Tuning an antibody Fv against a bacterial cofactor biosynthesis protein

The starting design is an antibody Fv that sits across strands and neighbouring loops of its target, a bacterial dinitrogenase iron-molybdenum cofactor biosynthesis domain-containing protein.

Target: MKVAIPIFGPRVSPRFDYAPGLLLFKLEDGKVVESEKFSLQAWDRLQRMQKLHDLGVQTLICGGIDGHSARILSDSGIRVIAWVAGEAEEAMRCFLRGKLRPGVELCPRCRRGQRRGRRFPWE

Starting Fv: VH: QVQLKESGPGLVAPSQSLSITCTVSGLSLTDYEFNWVRQPPGKGLEWLGMIFLELVKQYNSTLKSRLSISKDNSKSQIFLKMNSLQTIDDARYYCVRSDMELAAFDYWGQGTLVTVSA VL: QAVVTQESALTTSPGETVTLTCRSSTGAVTEKHDPNWVQEKPDHLFTGLIGATNKRLPGVPARFSGSLIGDKAALTITGAQTEDEAIYFCALNYNSLWVFGGGTKLTVL

The predicted pose of the binder on its target:
């Protein structure tokens, strides 16, 4: 199974359509057996969705995503777990434990030093 | 301020394994990706692979079966292991940081020379 | 595997503008290849110059610029200086894998 996470640095990107990077994890028997990192900086929204299809992505773990993009991905057979906030590897660990849900905020470190409830400038 | 320093064995017998340590100072490893690059004597550069975070590793496709990259964040160290060395593996081996936003090889170590001889 | 090709050597003079090119065996170089430029000076001194096609790294002199020209990535040095005599490597990204060019030896006379 292939799981993709759009990233901004070490974190799940707050915006799917502006994520500068993408992590791809290949899972076998509930374990990560391969991983890759892709640059997305030169890619528009449609190219990003085509990339996910071409990579054979089956599950997308992301932050904010517009309803149109989410529908296109779901119609193409990609499971979308959206509005995830926190560190990308913690999101992946949560997913492996079967505990990752849409809208979950994962990372106590990611809240360190913050003053208010909002963590993402687009909210 | 940011410094990358490679430490390796210098001389390796054929068919043996290579281990090189990159010691990083002036930053935390967690926010950056690190690469291994080699330069055979009198030749160009060859990208070997990278590590990002704990789980994300990528390798040169022709060398993948012989390479292992790992790190220890608490010691600020990044490791390269290469198995089954032959004389074609003679090179200067570099630890290189990538800037994630610029997709650029921004900080280079001085490199460590590895010679494979009988 | 993709092959990245650069001029083996170029000669320029102080004050001149020189352009180095970087070609991919797979077709046109685009921004999706994240064209990257690195300088090597004597005693194995490597310095990053340009990433993501045209983005100068901090501390890199403004005379260095990156672009796409036709089907190639390009590094332009506007007003070359004697200290710019070096070997220049480009690197292109192919689906997360990096390939370096053979390097261009720039002589400034």
């Amino acid at each position: 199974m292939k799981v993709a996470i759009p990233i901004f640095g070490p974190r799940v990107s707050p915006r799917f359509d502006y994520a500068p990077g993408l992590l791809l994890f290949k899972l076998e028997d509930g374990k990560v057996v391969e991983s890759e990192k892709f640059s997305l900086q030169a890619w528009d929204r449609l190219q990003r969705m085509q990339k996910l299809h071409d990579l054979g992505v089956q599950t997308l773990i992301c932050g904010g995503i517009d309803g149109h993009s989410a529908r296109i991905l779901s119609d193409s057979g990609i499971r979308v777990i959206a509005w995830v906030a926190g560190e990308a590897e913690e999101a992946m660990r949560c997913f492996l434990r079967g505990k990752l849900r849409p809208g979950v905020e994962l990372c106590p470190r990611c809240r360190r030093g913050q003053r208010r409830g909002r963590r993402f400038p687009w909210e | 301020q940011v410094q990358l320093k490679e430490s390796g064995p210098g001389l390796v017998a054929p068919s043996q394994s290579l281990s090189i340590t990159c010691t990083v100072s002036g930053l935390s490893l967690t926010d950056y990706e690190f690469n291994w690059v080699r330069q055979p004597p009198g030749k160009g550069l060859e990208w070997l692979g990278m590590i990002f975070l704990e789980l994300v590793k990528q390798y040169n496709s022709t060398l993948k079966s012989r390479l292992s990259i790992s790190k220890d964040n608490s010691k600020s160290q990044i490791f390269l292991k290469m198995n089954s060395l032959q004389t074609i593996d003679d090179a200067r081996y570099y630890c290189v940081r990538s800037d994630m936003e610029l997709a650029a090889f921004d900080y280079w170590g001085q490199g460590t020379l590895v010679t494979v001889s009988a | 595997q993709a092959v990245v090709t650069q001029e083996s050597a170029l000669t320029t003079s102080p004050g001149e503008t020189v352009t180095l090119t970087c070609r991919s065996s797979t077709g046109a170089v685009t921004e999706k290849h994240d064209p990257n430029w690195v300088q090597e000076k004597p005693d194995h001194l490597f310095t990053g110059l340009i990433g993501a096609t045209n983005k100068r790294l901090p501390g890199v002199p403004a005379r260095f610029s990156g672009s796409l020209i036709g089907d190639k990535a390009a590094l332009t040095i506007t007003g070359a200086q004697t200290e710019d005599e070096a070997i220049y490597f480009c690197a292109l990204n192919y689906n997360s894998l990096w390939v370096f060019g053979g390097g261009t030896k720039l002589t400034v006379l």

Binder residues are marked HC (heavy chain) or LC (light chain) and numbered sequentially along each chain; unmarked residues are the target's. CDR-H2 makes much of the contact, covering hydrophobic Leu23 and Phe25, while HC Glu33 pairs with Lys37 and the LC reaches Phe38, Ser39 and Trp43. Every structure and binding outcome here is computed, and none is measured.

The first variant changes HC lysine 57 to alanine and LC aspartate 34 to arginine. The lysine's backbone hydrogen-bonds to Ser35, and the aspartate bonds to Ser39. So here's the deal: this variant is predicted to bind better. HC Ala57 keeps the backbone bond, while LC Arg34 bonds to both Ser39 and Gln41, which LC Lys55 releases. Arginine's reach may help, though neither mutation is tested alone. Both carry forward into the template, the best design so far.

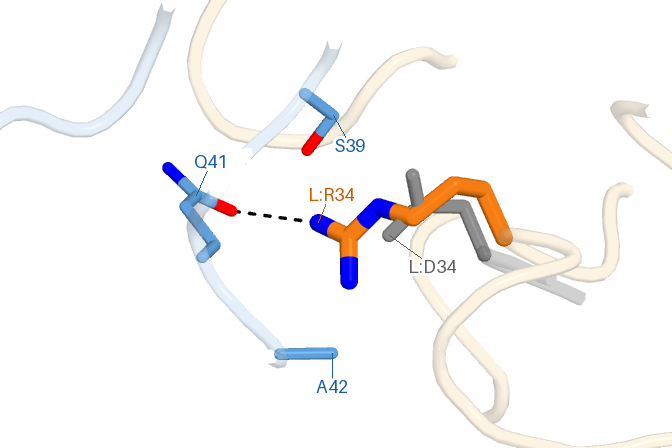
LC aspartate 34 to arginine near Ser39 and Gln41, with the old side chain gray, the new one orange and target residues blue. Dashes in these pictures mark polar contacts in a single prediction; the description keeps to bonds found in a majority of the models.

Next come HC leucine 55 to glycine, LC arginine 34 to asparagine and LC serine 96 to threonine. The leucine contacts Phe25, Ser35 and Glu89, the arginine Ser39 and Gln41, and the serine Glu36 and Phe38. Introduce these and what you get is a steep decline in predicted binding. No reliable pose emerges, so a looser CDR-H2 from the flexible glycine is only a guess.

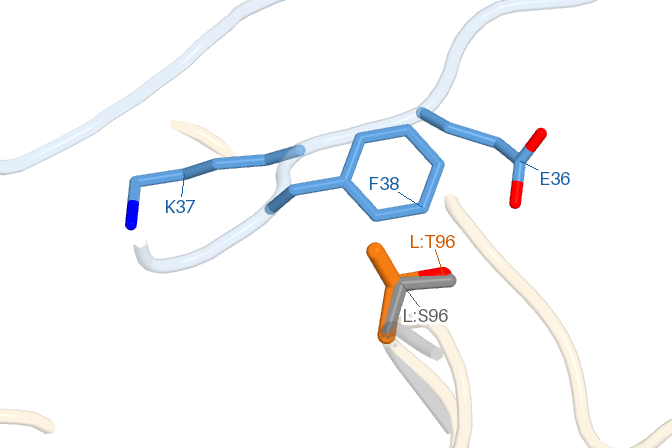
LC serine 96 to threonine, laid onto the template's pose beside Glu36, Lys37 and Phe38.

Another variant takes HC glutamate 33 to serine and HC leucine 53 to valine. The glutamate forms a salt bridge with Lys37, and the leucine rests against Pro10 and Glu89. This form is predicted to grip the target far less tightly. Its placement is uncertain, but serine cannot supply the charge and valine has less reach, so either could be responsible.

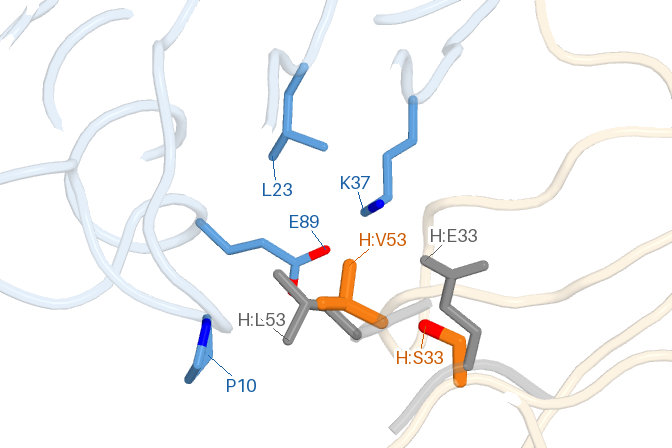
HC leucine 53 to valine and glutamate 33 to serine, laid onto the template's pose near Pro10, Lys37 and Glu89.

Now take HC phenylalanine 52 to aspartate, HC glutamate 101 to leucine and LC lysine 32 to asparagine. The ring touches Ile7, Leu23 and Lys37, the glutamate's backbone bonds to Gln41, and the lysine lies against Trp43. Introducing these sharply decreases predicted affinity. There is no dependable structure to read, although burying a carboxylate where the ring sat would plausibly be costly.

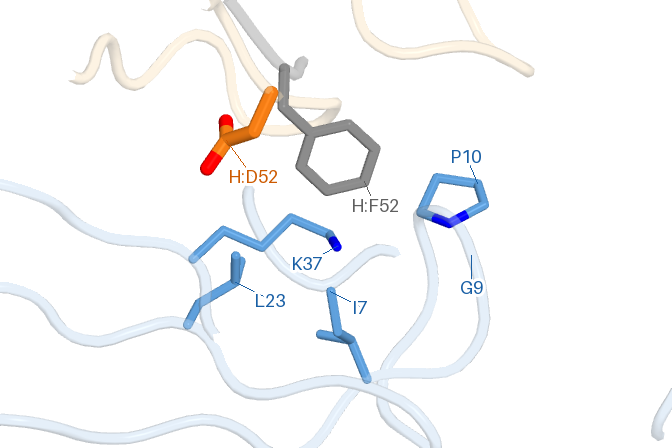
HC phenylalanine 52 to aspartate, laid onto the template's pose among Ile7, Leu23 and Lys37.

The next set is HC phenylalanine 52 to tyrosine, HC glutamine 58 to asparagine and LC arginine 34 to leucine. The ring sits among Ile7, Leu23 and Lys37, the glutamine touches Glu36 and bonds to the Lys37 backbone, and the arginine holds Ser39 and Gln41. The predicted effect, judged against the template, is an improvement, and all three carry forward. HC Tyr52 stays on Lys37 and bonds to the Gly9 backbone, HC Asn58 keeps the bond to Lys37, and LC Leu34 only grazes the target. The added hydroxyl may help, and the arginine's bonds appear dispensable here.

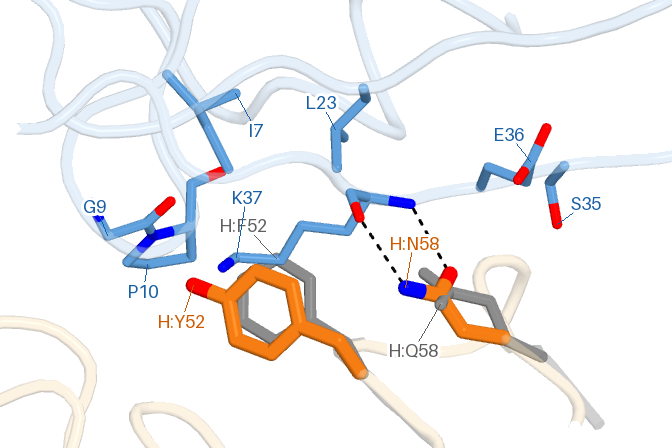
HC phenylalanine 52 to tyrosine and glutamine 58 to asparagine, with Gly9, Glu36 and Lys37.

Then come HC aspartate 31 to tryptophan, HC valine 56 to leucine and HC methionine 100 to phenylalanine. The aspartate brushes Pro10, the valine touches Leu23, Phe25, Glu36 and Lys37, and the methionine contacts Lys37 and Gln41. Here's the deal with this variant: it is predicted to bind better, and it becomes the template. The pose shifts, with HC Trp31 covering Phe8 through Arg11, HC Phe100 meeting Phe8, Gly9 and Pro20, and HC Leu56 touching Phe25 and Pro121. HC Tyr52 now bonds to Ser35 and the Glu36 backbone instead of Gly9. Flat rings often sit well against glycine and proline, which may explain the gain, but the credit belongs to the set.

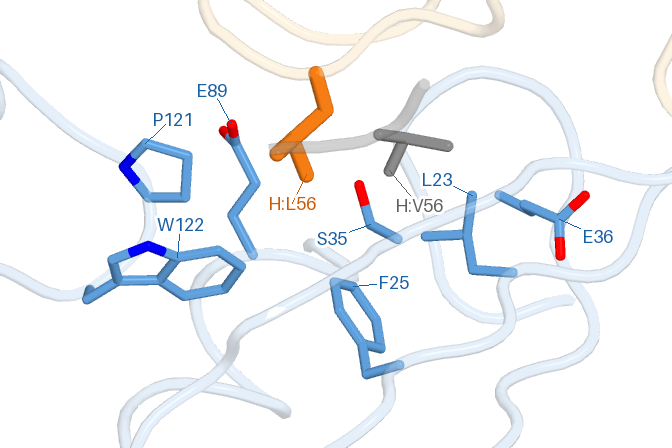
HC valine 56 to leucine, with Leu23, Phe25 and Pro121.

Consider HC phenylalanine 100 to tryptophan with LC asparagine 93 to glutamine. The phenylalanine lies on Phe8, Gly9 and Pro20, while the asparagine has no consistent partner. Introduce the pair and you get a large decline in modelled binding. HC Trp100 keeps that packing and LC Gln93 bonds to Ser39, but the backbone bond from HC 100 to Gln41 goes, and HC Glu101 leaves Phe8. The bigger ring may displace CDR-H3.

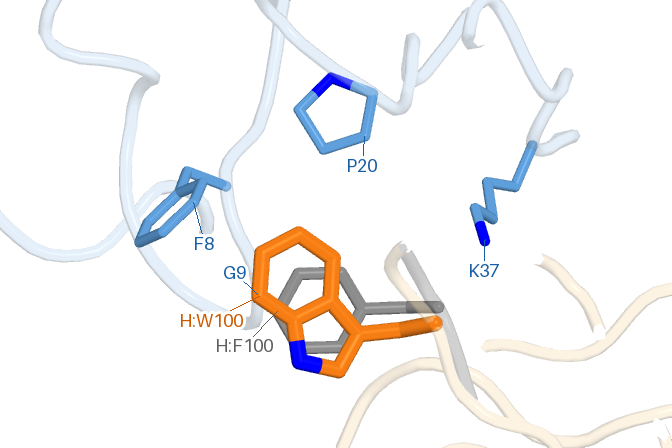
HC phenylalanine 100 to tryptophan, with Phe8, Gly9 and Pro20.

A different pairing is HC phenylalanine 100 to asparagine and LC asparagine 95 to lysine. The ring occupies that same patch, and LC Asn95 touches Phe38 and bonds to Lys51. This form is expected to grip much less tightly. In a shifted pose, HC Asn100 bonds to Lys37 and LC Lys95 merely skims Glu36. Lost aromatic packing and repulsion from Lys51 are both plausible causes.

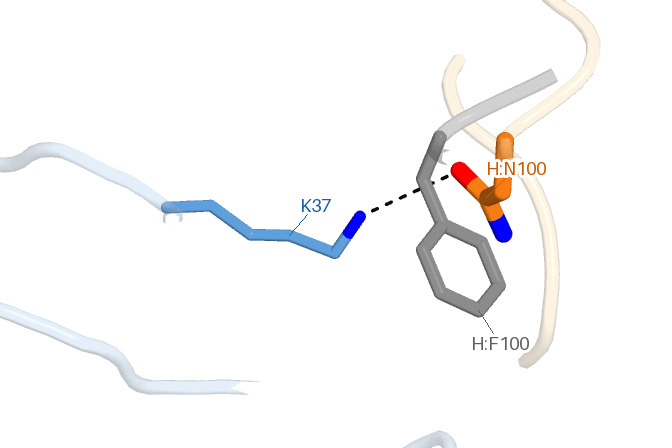
HC phenylalanine 100 to asparagine beside Lys37, with the template laid onto the new pose.

Next are HC tyrosine 52 to serine and LC leucine 34 to isoleucine. The tyrosine contacts Leu23 and Ser35 through Lys37, and the leucine now leans on Gln41. Introducing these greatly decreases computed affinity. HC Ser52 makes no lasting contact, LC Ile34 hardly reaches Ser39, and HC Phe100 loses Phe8 and Pro20. Serine has a hydroxyl but is probably too short to deliver it.

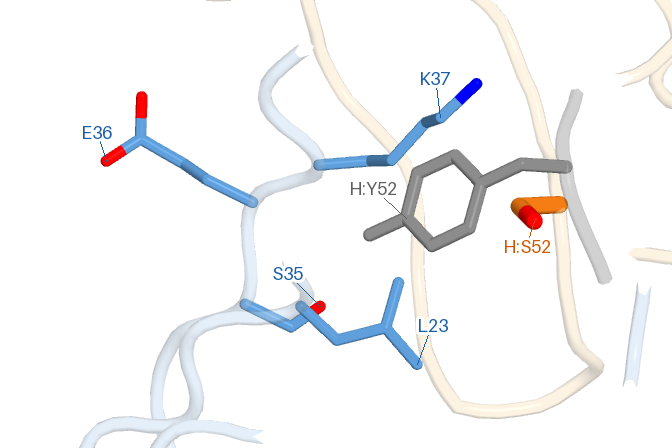
HC tyrosine 52 to serine, with Leu23, Ser35, Glu36 and Lys37.

Another variant combines HC asparagine 58 to glutamine, LC lysine 32 to aspartate and LC asparagine 95 to aspartate. HC Asn58 holds Lys37, LC Lys32 lies on Trp43, and LC Asn95 meets Phe38 and Lys51. The predicted effect on binding, against the template, is a large reduction, with no trustworthy pose. Earlier templates accommodate HC Gln58, so suspicion falls more on the new LC acids.

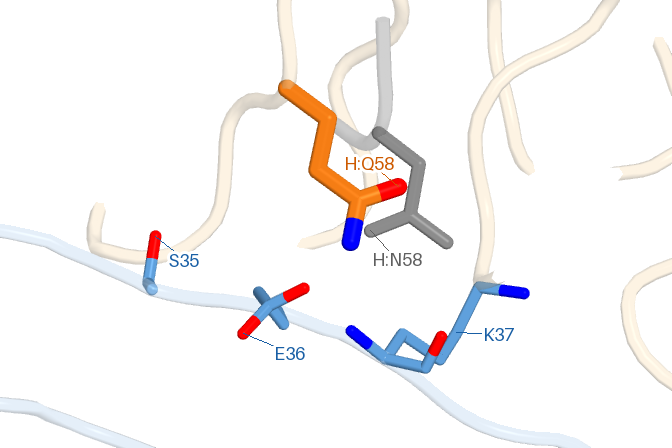
HC asparagine 58 to glutamine, with Ser35, Glu36 and Lys37.

Now try HC leucine 56 to tyrosine and LC glutamate 31 to aspartate. The leucine touches Phe25 and Pro121, and the glutamate just brushes Ala42. The deal here is that predicted binding is about the same, so the template stays. HC Tyr56 keeps Phe25 and trades Pro121 for Val32 and Ser35, apparently an even exchange, while LC Asp31 remains peripheral.

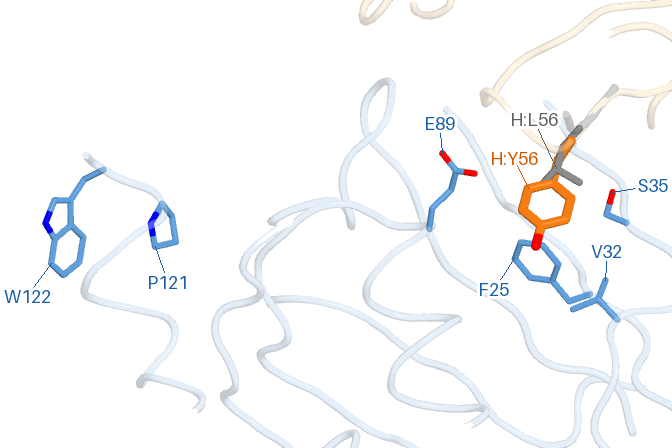
HC leucine 56 to tyrosine, with Phe25, Val32, Ser35 and Pro121.

Then there is HC leucine 55 to isoleucine with HC leucine 102 to asparagine. In this template the former rests on Phe120 and Pro121, and the latter grazes Gln41. Introduce both and you get a sharp decline in predicted binding. HC Ile55 moves to Phe25 and Ser35, HC Asn102 finds no steady partner, and HC Tyr52 swaps its Ser35 bond for Gly9. Isoleucine's branching near the backbone may rearrange CDR-H2, though the CDR-H3 mutation could also be responsible.

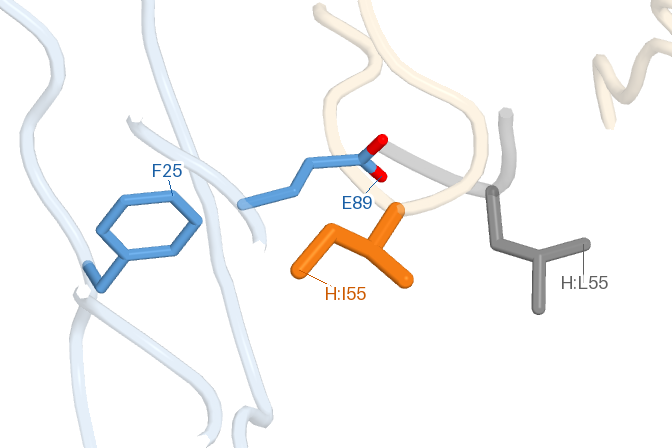
HC leucine 55 to isoleucine near Phe25 and Glu89, with the template laid onto the new pose.

The next variant has HC threonine 30 to glutamate and HC leucine 55 to lysine. The threonine touches Pro10, and the leucine Phe120 and Pro121. This form is predicted to grip about as tightly, and the template is unchanged. HC Glu30 scarcely meets Pro10 and HC Lys55 has no stable contact, which suggests that the original packing at both positions contributes little.

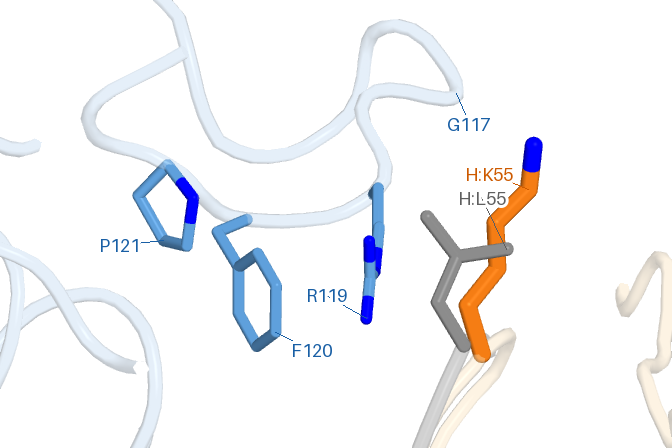
HC leucine 55 to lysine, with Arg119, Phe120 and Pro121.

Take HC tryptophan 31 to aspartate, HC leucine 56 to valine and HC asparagine 58 to glutamine, all starting residues. The tryptophan covers Phe8 through Arg11, the leucine Phe25 and Pro121, and the asparagine Lys37. Introducing these decreases predicted affinity. The pose shifts: HC Asp31 only brushes Pro10, HC Val56 returns to Leu23, Phe25 and Glu36, and HC Gln58 keeps the Lys37 bond. Uncovering the Phe8 loop is a likely cost.

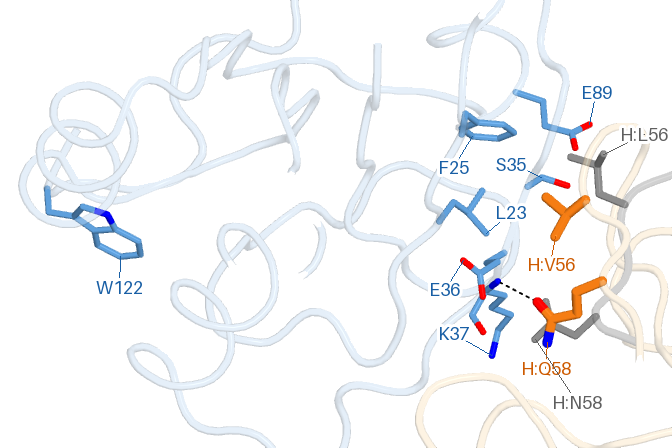
HC leucine 56 to valine and asparagine 58 to glutamine, with Leu23, Phe25, Glu36 and Lys37.

Another set is HC threonine 30 to phenylalanine, HC tryptophan 31 to tyrosine and HC leucine 56 to phenylalanine. The first two sit on the loop around Pro10, and the leucine on Phe25 and Pro121. The effect on modelled binding, judged against the template, is a reduction. As the pose shifts, HC Phe30 and HC Tyr31 touch only Pro10, while HC Phe56 spreads over Leu23, Phe25, Ser35, Glu36 and Glu89. Reduced loop coverage may outweigh that packing, and HC Glu54 now lies near the like-charged Glu89.

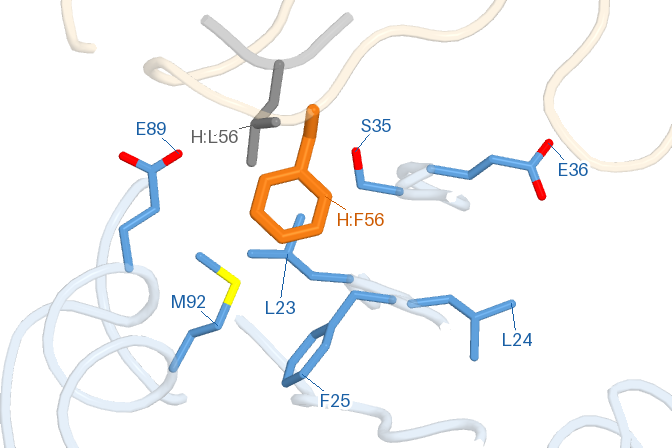
HC leucine 56 to phenylalanine, with Leu23, Phe25, Ser35, Glu36 and Glu89.

Next come HC glutamate 33 to histidine, HC leucine 55 to isoleucine and HC alanine 103 to arginine. The glutamate pairs with Lys37, the leucine touches Phe120 and Pro121, and the alanine skims Gln41. So here's the deal: predicted binding is far worse. With no credible pose the cause stays open, though losing the salt bridge would also fit the earlier HC Ser33 result.

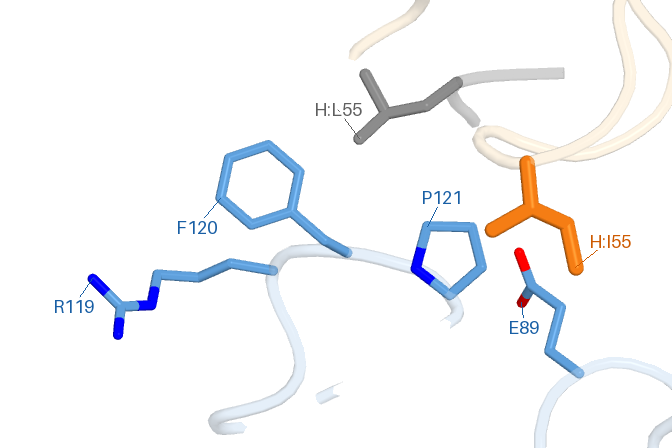
HC leucine 55 to isoleucine, laid onto the template's pose near Phe120 and Pro121.

Now consider HC phenylalanine 100 to tyrosine and LC lysine 32 to glycine. The ring rests on Phe8, Gly9 and Pro20, and the lysine on Trp43. Introduce these and what you get is a large decline in predicted binding. The pose shifts, HC Tyr100 moves to Lys37, and LC Gly32 makes no steady contact. The patch may not accommodate a hydroxyl, or losing Trp43 may be the problem.

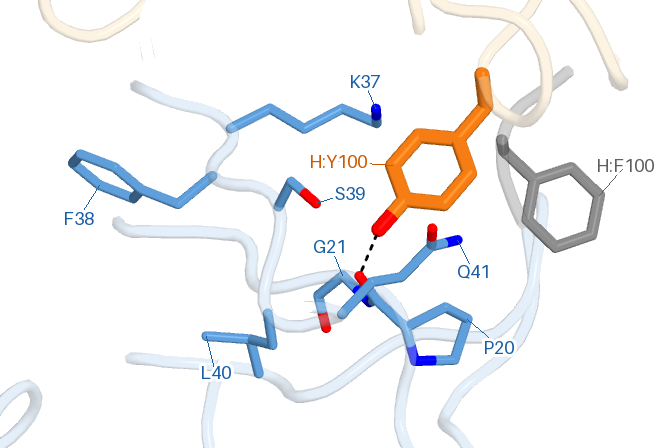
HC phenylalanine 100 to tyrosine, with Pro20, Lys37 and Gln41.

The best design overall is therefore the sixth variant, carrying HC Trp31, Tyr52, Leu56, Ala57, Asn58 and Phe100, plus LC Leu34. It is predicted to bind far better than the start, with a confidently modelled interface.

Final Fv: VH: QVQLKESGPGLVAPSQSLSITCTVSGLSLTWYEFNWVRQPPGKGLEWLGMIYLELLANYNSTLKSRLSISKDNSKSQIFLKMNSLQTIDDARYYCVRSDFELAAFDYWGQGTLVTVSA VL: QAVVTQESALTTSPGETVTLTCRSSTGAVTEKHLPNWVQEKPDHLFTGLIGATNKRLPGVPARFSGSLIGDKAALTITGAQTEDEAIYFCALNYNSLWVFGGGTKLTVL

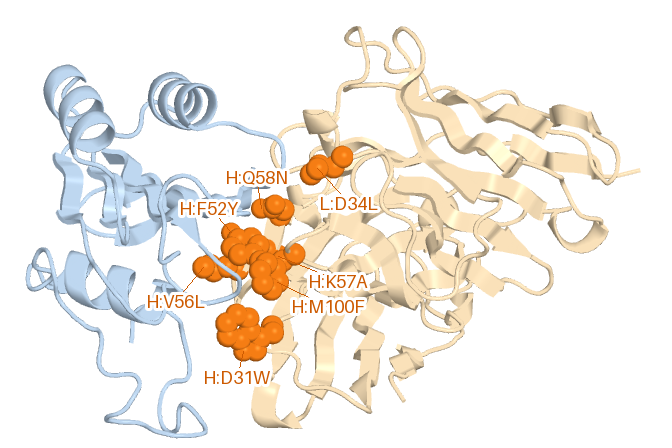
The whole final complex, with the target pale blue, the binder pale orange and side chains that differ from the start as orange spheres.

Against this target, the predictions favor aromatic cover on the Phe8 loop, from tryptophan at HC 31 and phenylalanine at HC 100. Along the Ser35 to Lys37 strand, they favor tyrosine at HC 52 for packing and hydrogen bonds, an amide at HC 58, and glutamate at HC 33 for the salt bridge. The favored design also keeps HC Leu53 on Pro10, LC Lys32 on Trp43 and LC Asn95 beside Lys51. There is more latitude at HC 56, where leucine or tyrosine covers Phe25, and at HC 55, which tolerates lysine.

The predictions disfavor variants that replace HC Phe100, even with another aromatic, remove the ring at HC 52, give up the charge at HC 33 or the lysine at LC 32, charge LC 95, or put glycine or isoleucine at HC 55. Every mutation comes with others, so each of these preferences remains an inference.